Client: The target is a response regulator receiver domain protein from Nitrosocosmicus: MKCIKNGPLQSKQVIDAQFLMKKDLEQVKILIAEAESELLFLFRTYLTSLGMSIKTANSGDEALDYFNDSKRKNRPYNAIVLDTHLNNPTGLDVAKRIHSEKPDQKMLIVTTTPKEYLPAECLKTAGIEDKDILTMPFRLSKLVTALKN

The starting minibinder is: GLSKENGKAYIKDEDGQTYSEEFFNADADRLIEGVKNKPEGALILIARIVQLAREEVVKEILRRAIKRSKEFKEFLKKEGPEYFGGLLADVLQ

Consultant: All structures and outcomes here are computed predictions, not measurements, and real binding may differ.

Client: Consider D13E+R48P. Does it raise, lower, or preserve binding?

Consultant: It sharply lowers predicted binding. In the starting design, our parent, R48 forms a salt bridge with target E36 and rests against L39 and M136, while binder D13 grazes target S141. The mutant has no reliable placement. Proline removes the charge and probably disrupts the binder's second helix, though D13E may contribute.

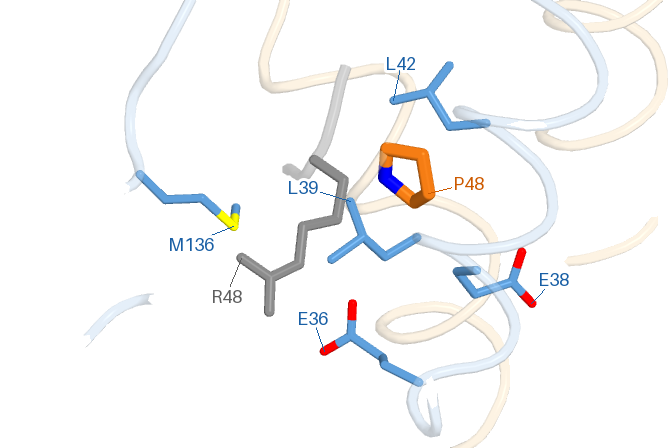
R48P overlaid on the parent's pose, with the old side chain gray, the new one orange, and target residues including E36, L39 and M136 blue. Only one of the repeated predictions is pictured each time, with dashes for its possible hydrogen bonds; the description keeps to bonds found in a majority of the models.

Client: If I introduce D15A+Y19F+L52A+I66V, what happens to binding?

Consultant: Predicted binding decreases greatly, and the docking becomes uncertain. Binder L52 normally nestles among target L42, F43, M136 and L140, a hydrophobic patch alanine would scarcely fill. The binder also gives up the D15 side chain that hydrogen-bonds to target S141, and the hydroxyl of Y19, beside target Y46. Binder I66 makes no lasting contact. No single swap can be blamed.

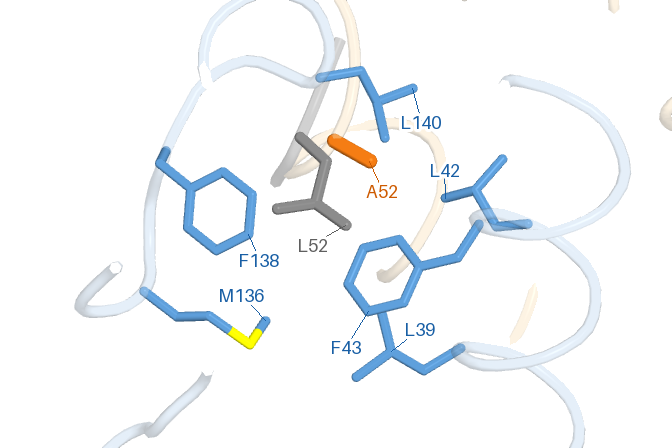
L52A overlaid on the parent's pose, near target L42, F43, M136 and L140.

Client: True or false: relative to the parent, D15N+Q17L would favor binding.

Consultant: False; it is expected to disfavor binding strongly. Both original residues meet target S141, and the mutant finds no dependable pose. Neutralizing aspartate and making glutamine hydrophobic may suit that polar spot poorly.

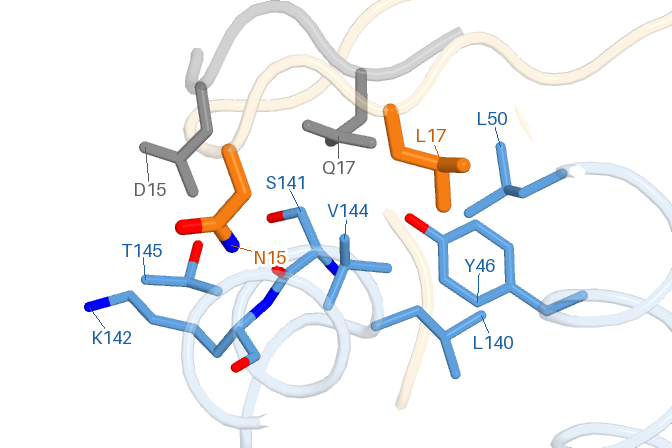
D15N+Q17L overlaid on the parent's pose, near target Y46, S141 and K142.

Client: Any binding benefit from A26V+L45N?

Consultant: None. It's a major predicted liability, with no convincing pose. Binder A26 sits against target T45, and binder L45 against target E38. Both replacements are weaker helix formers, which could unsettle these contact helices.

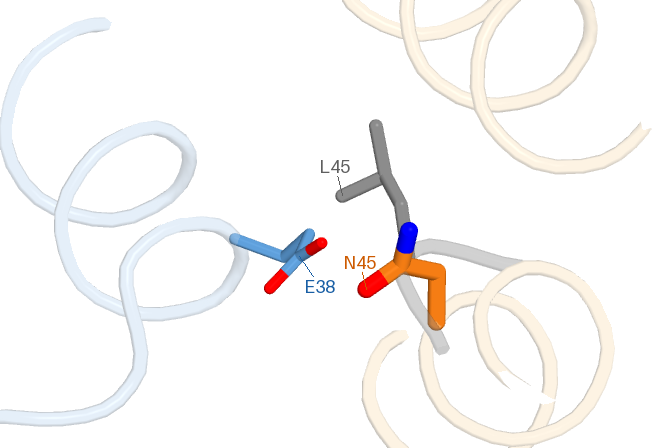
L45N beside target E38.

Client: Is the R54P mutant a poorer binder than the parent?

Consultant: No, it is predicted to be far better, and becomes the parent. Proline keeps this loop's contact with target R139, and binder Y19 gains one with target L140. Plausibly, the swap relieves repulsion between two arginines, stiffens the loop, or both.

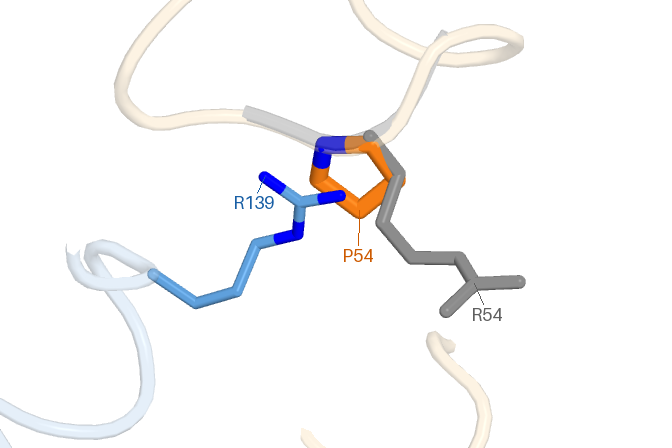
R54P beside target R139.

Client: Classify binding after D13S+G41Y as increased, decreased, or unchanged.

Consultant: Greatly decreased, in the prediction. Binder D13 hydrogen-bonds to target S141 in this parent, and binder G41 just brushes target E38. Serine may fall short, or tyrosine may crowd the interface, but there is no trustworthy pose to tell.

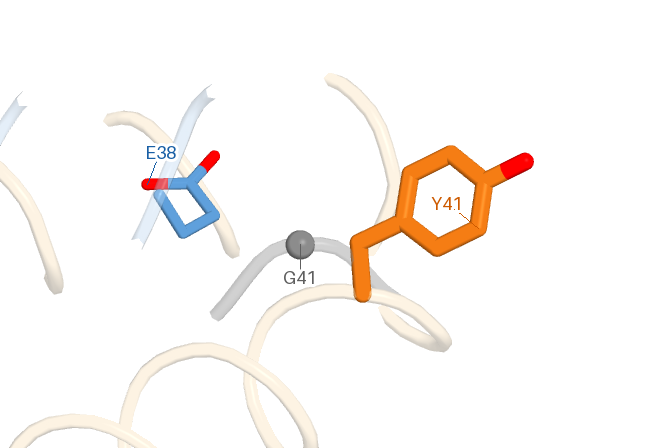
G41Y overlaid on the parent's pose, beside target E38.

Client: Consider T18V+I44K. Does it raise, lower, or preserve binding?

Consultant: It raises predicted binding, and both swaps carry forward. Binder I44 only leans on target E38; lysine keeps that contact and adds a salt bridge to E36, suiting this acidic patch. Binder position 18 goes from glancing contact to a backbone hydrogen bond with target Y46. Either gain may offset the first helix's lost links to target T45 and E38.

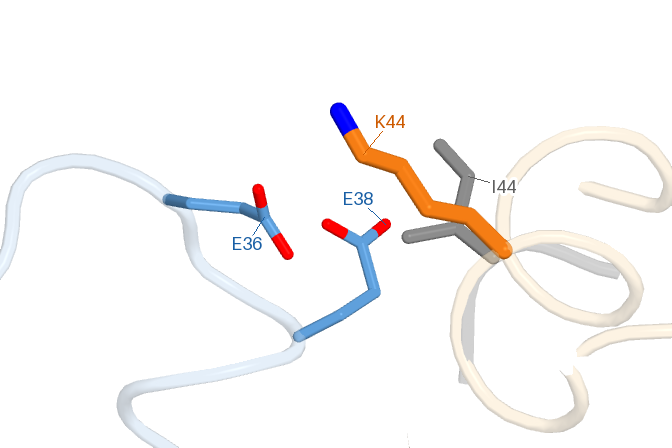
I44K beside target E36 and E38.

Client: Suppose I introduce G41Y+L52I+A53Q+P54E. What happens?

Consultant: Modelled binding decreases steeply, and the binder shifts. Its I52 keeps target L42 and L140 but loses leucine's reach to F43 and M136. Binder Y41 and Q53 settle against target E38 and L140, respectively, and binder E54 still meets target R139. Those contacts apparently cannot compensate, and losing the proline may matter too.

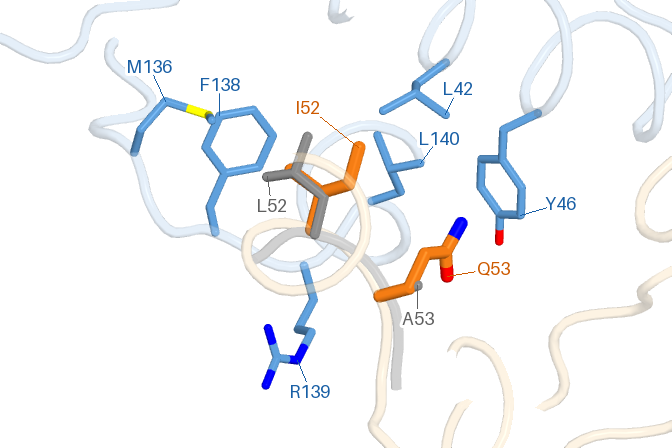
L52I+A53Q near target L42, M136 and L140, with the parent overlaid on the new pose.

Client: True or false: V18F+Y19M would favor binding.

Consultant: False; predicted binding is much weaker, with no settled pose. In the parent, V18 bonds through its backbone to target Y46, while binder Y19 lies against target Y46 and L140 and hydrogen-bonds to the S141 backbone. Methionine lacks both ring and hydroxyl, a likely cost, though phenylalanine's bulk could also interfere.

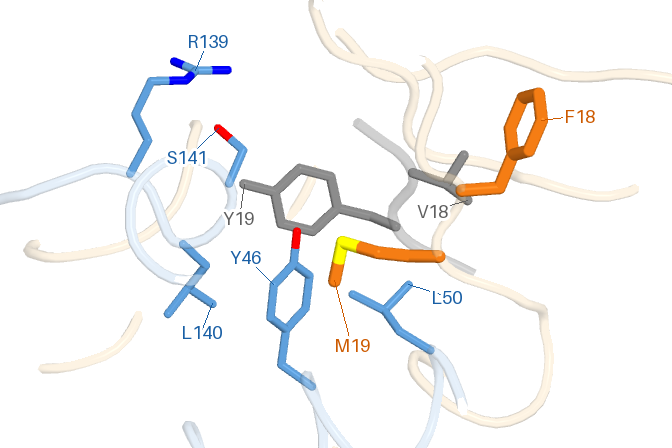
V18F+Y19M near target Y46, L140 and S141.

Client: Any benefit from D15Y+A53Y?

Consultant: None; the expected loss is large, and the placement is uncertain. Binder D15 forms a salt bridge with target K142 in this parent, which tyrosine cannot replace. Binder A53 only skims target R139, and its loop may not accommodate a ring.

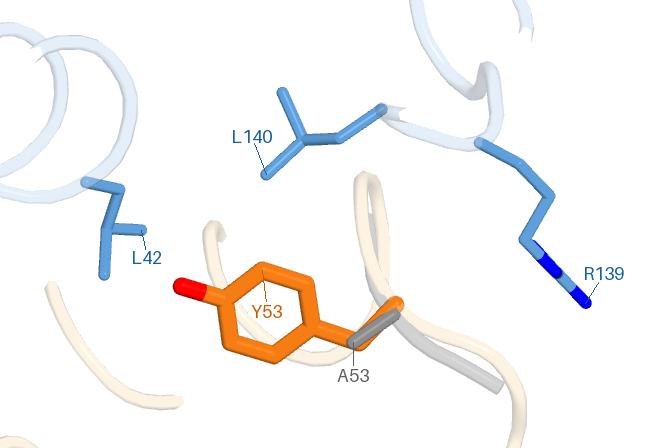
A53Y near target L42, R139 and L140.

Client: Is D27M+R30K+G34L+I49L a poorer binder than the parent?

Consultant: No, it is a better predicted binder, and the new parent. Binder D27 hardly reaches target F41, L42 and T45, whereas methionine lies against all three, a sensible match for a largely nonpolar surface. Binder K30 and L49 keep their contacts with target F41 and L42, respectively. Binder L34 now grazes target E38, which gains a salt bridge from binder K38. Methionine is an appealing explanation, but is not isolated.

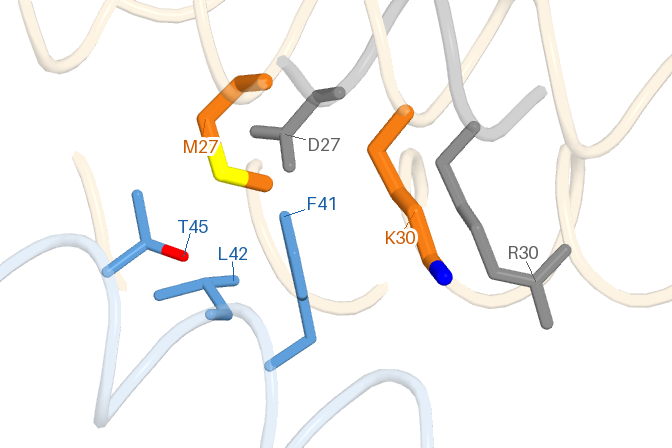
D27M+R30K near target F41, L42 and T45.

Client: Classify binding after Q17N+F23H+G41K+P54V: increased, decreased, or unchanged?

Consultant: Decreased, by a wide predicted margin. Binder Q17 hydrogen-bonds to target Y46 and touches S141 and V144; the shorter asparagine keeps only S141. Binder H23 loses phenylalanine's contact with target T45, while V54 stays against target R139. Binder K41 gains a salt bridge to target E38 as binder K38 loses its own, so the extra charge may add little.

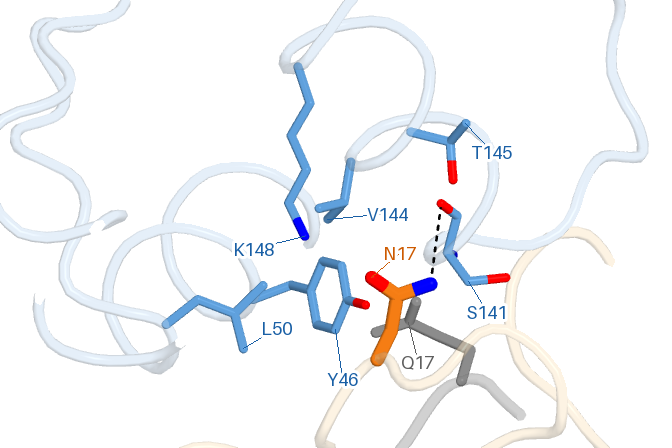
Q17N near target Y46, S141 and V144.

Client: Consider K38R+L52Q. Does it raise, lower, or preserve binding?

Consultant: It roughly preserves predicted binding, so the parent stays. Binder R38 retains the bridge to target E38 and adds a hydrogen bond to S37. Binder Q52 gives up much of leucine's hydrophobic contact but hydrogen-bonds to the target's F138 backbone. Polar gains may balance lost packing.

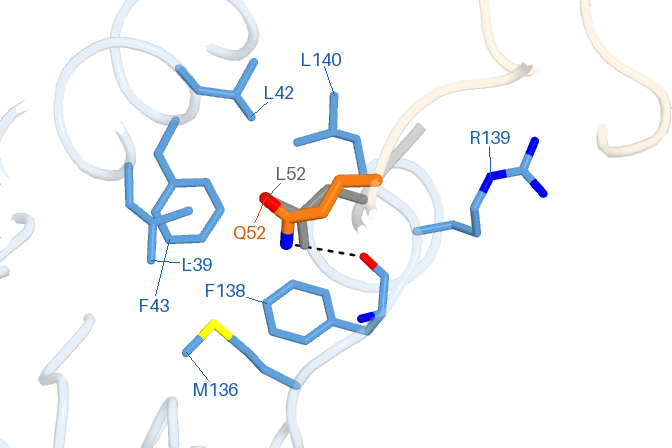
L52Q near target L42, F138 and L140.

Client: What happens if I introduce A26S+L49Y?

Consultant: Computed binding decreases. Binder position 26 still only brushes target F41 and T45, and position 49 still meets target L42, so local contacts don't explain it. Farther away, binder V18 loses its backbone bond to target Y46.

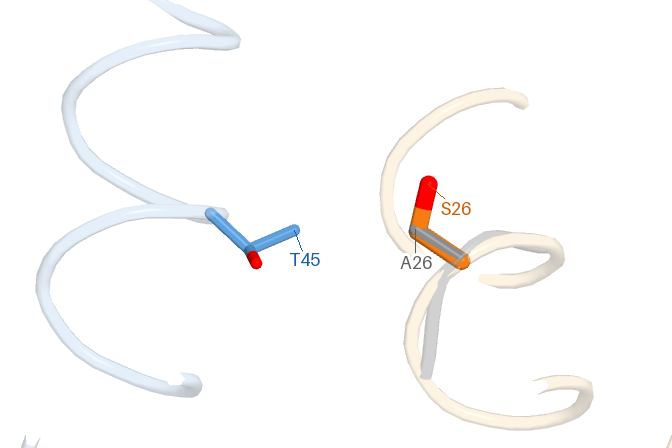
A26S beside target T45.

Client: True or false: E5Y+Q17I+Y19V+M27I would favor binding.

Consultant: False; it is predicted to disfavor binding. The hydrogen bonds from binder E5 to target Q18 and from binder Q17 to target Y46 disappear, and the smaller V19 no longer reaches target L140. Binder I27 keeps methionine's partners, so the other swaps seem likelier causes.

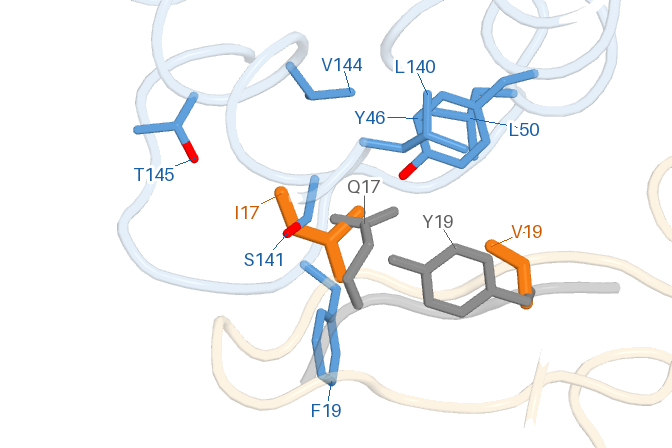
Q17I+Y19V near target Y46, L140, S141 and V144.

Client: Any binding benefit from E5W+L52W?

Consultant: None. It's a predicted liability. Binder W52 adds target L39 to leucine's partners, but neighboring binder residues L45 and R48 lose target L42 and M136, respectively, perhaps through crowding. Hydrogen bonds from binder positions 5 and 15 to target Q18 and S141 also vanish.

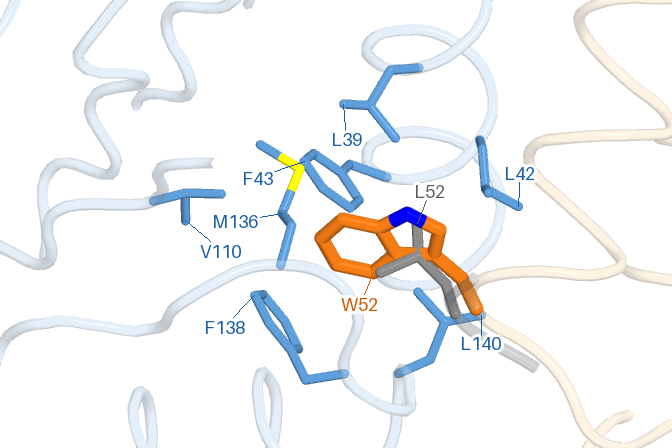
L52W near target L39, L42, F43 and M136.

Client: Is L52F a poorer binder than the parent?

Consultant: No, it is modelled as about equivalent, and leucine stays. The ring additionally reaches target L39 and P137, but binder L45 and L49 lose target L42, and binder R48 loses target M136. Extra bulk seems merely to redistribute the packing.

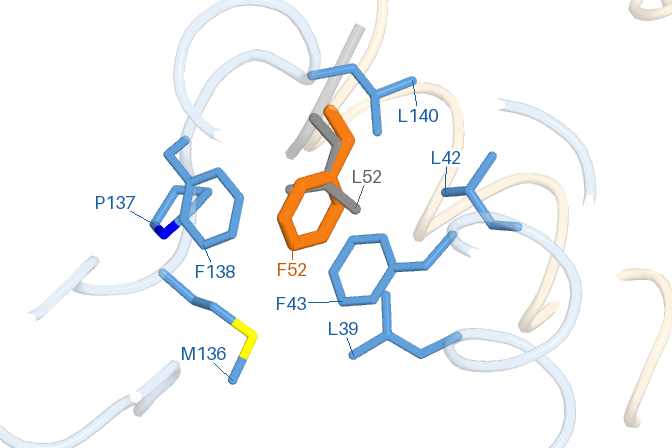
L52F near target L39, L42, M136 and P137.

Client: Classify binding after K38N+R48Y+Q51W+L52V: increased, decreased, or unchanged?

Consultant: Essentially unchanged in the prediction, so the parent stands. Binder positions 38 and 48 lose their salt bridges, and V52 covers less than leucine. In possible compensation, target E36 gains a hydrogen bond from binder Y48 and a salt bridge from binder K44, while binder W51 extends to target T112.

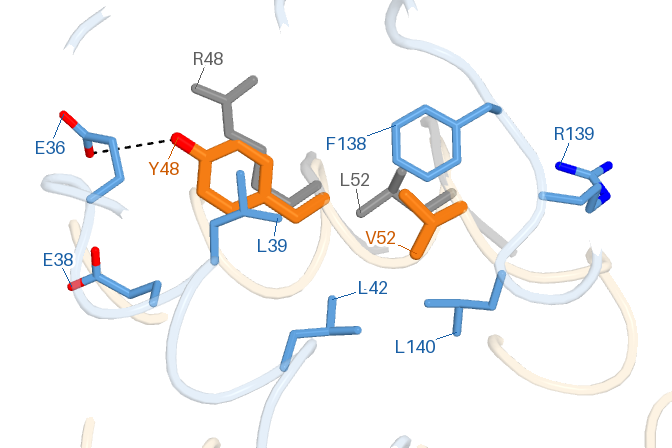
R48Y+L52V near target E36, E38, L42 and L140.

Client: Which design comes out best overall?

Consultant: The one carrying T18V+D27M+R30K+G34L+I44K+I49L+R54P, with a confidently modelled interface and far better predicted binding than the start: GLSKENGKAYIKDEDGQVYSEEFFNAMADKLIELVKNKPEGALKLIARLVQLAPEEVVKEILRRAIKRSKEFKEFLKKEGPEYFGGLLADVLQ

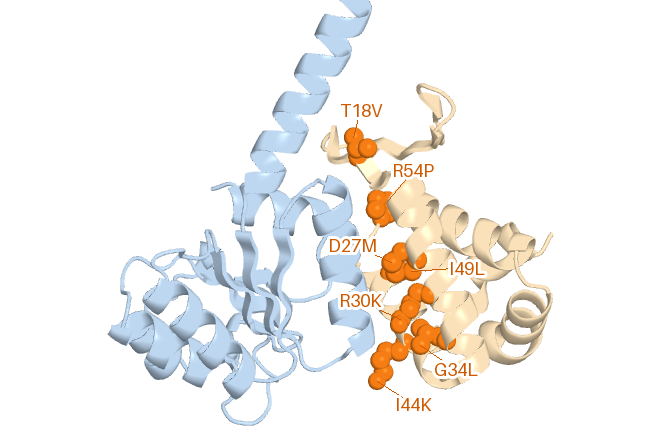
The final complex, with the target pale blue, the binder pale orange, and side chains that differ from the start as orange spheres.

Client: What does this target want from a binder?

Consultant: The predictions favor nonpolar side chains at binder positions 27, 45 and 49 around target L42, and positive ones at 38, 44 and 48 facing target E36 and E38. They favor proline at binder 54, beside target R139, the only gain traced to a single swap.

Binder position 52 pairs its backbone with target L140 and fills the adjacent hydrophobic patch. Leucine suffices and phenylalanine matches it, while glutamine and valine hold level alongside other swaps.

Around target Y46 and S141, the predictions favor keeping the binder's acidic D15, polar Q17, and aromatic Y19 and F23. They argue against proline within the second helix and large residues replacing binder G41 or A53, although these preferences all rest on combined swaps.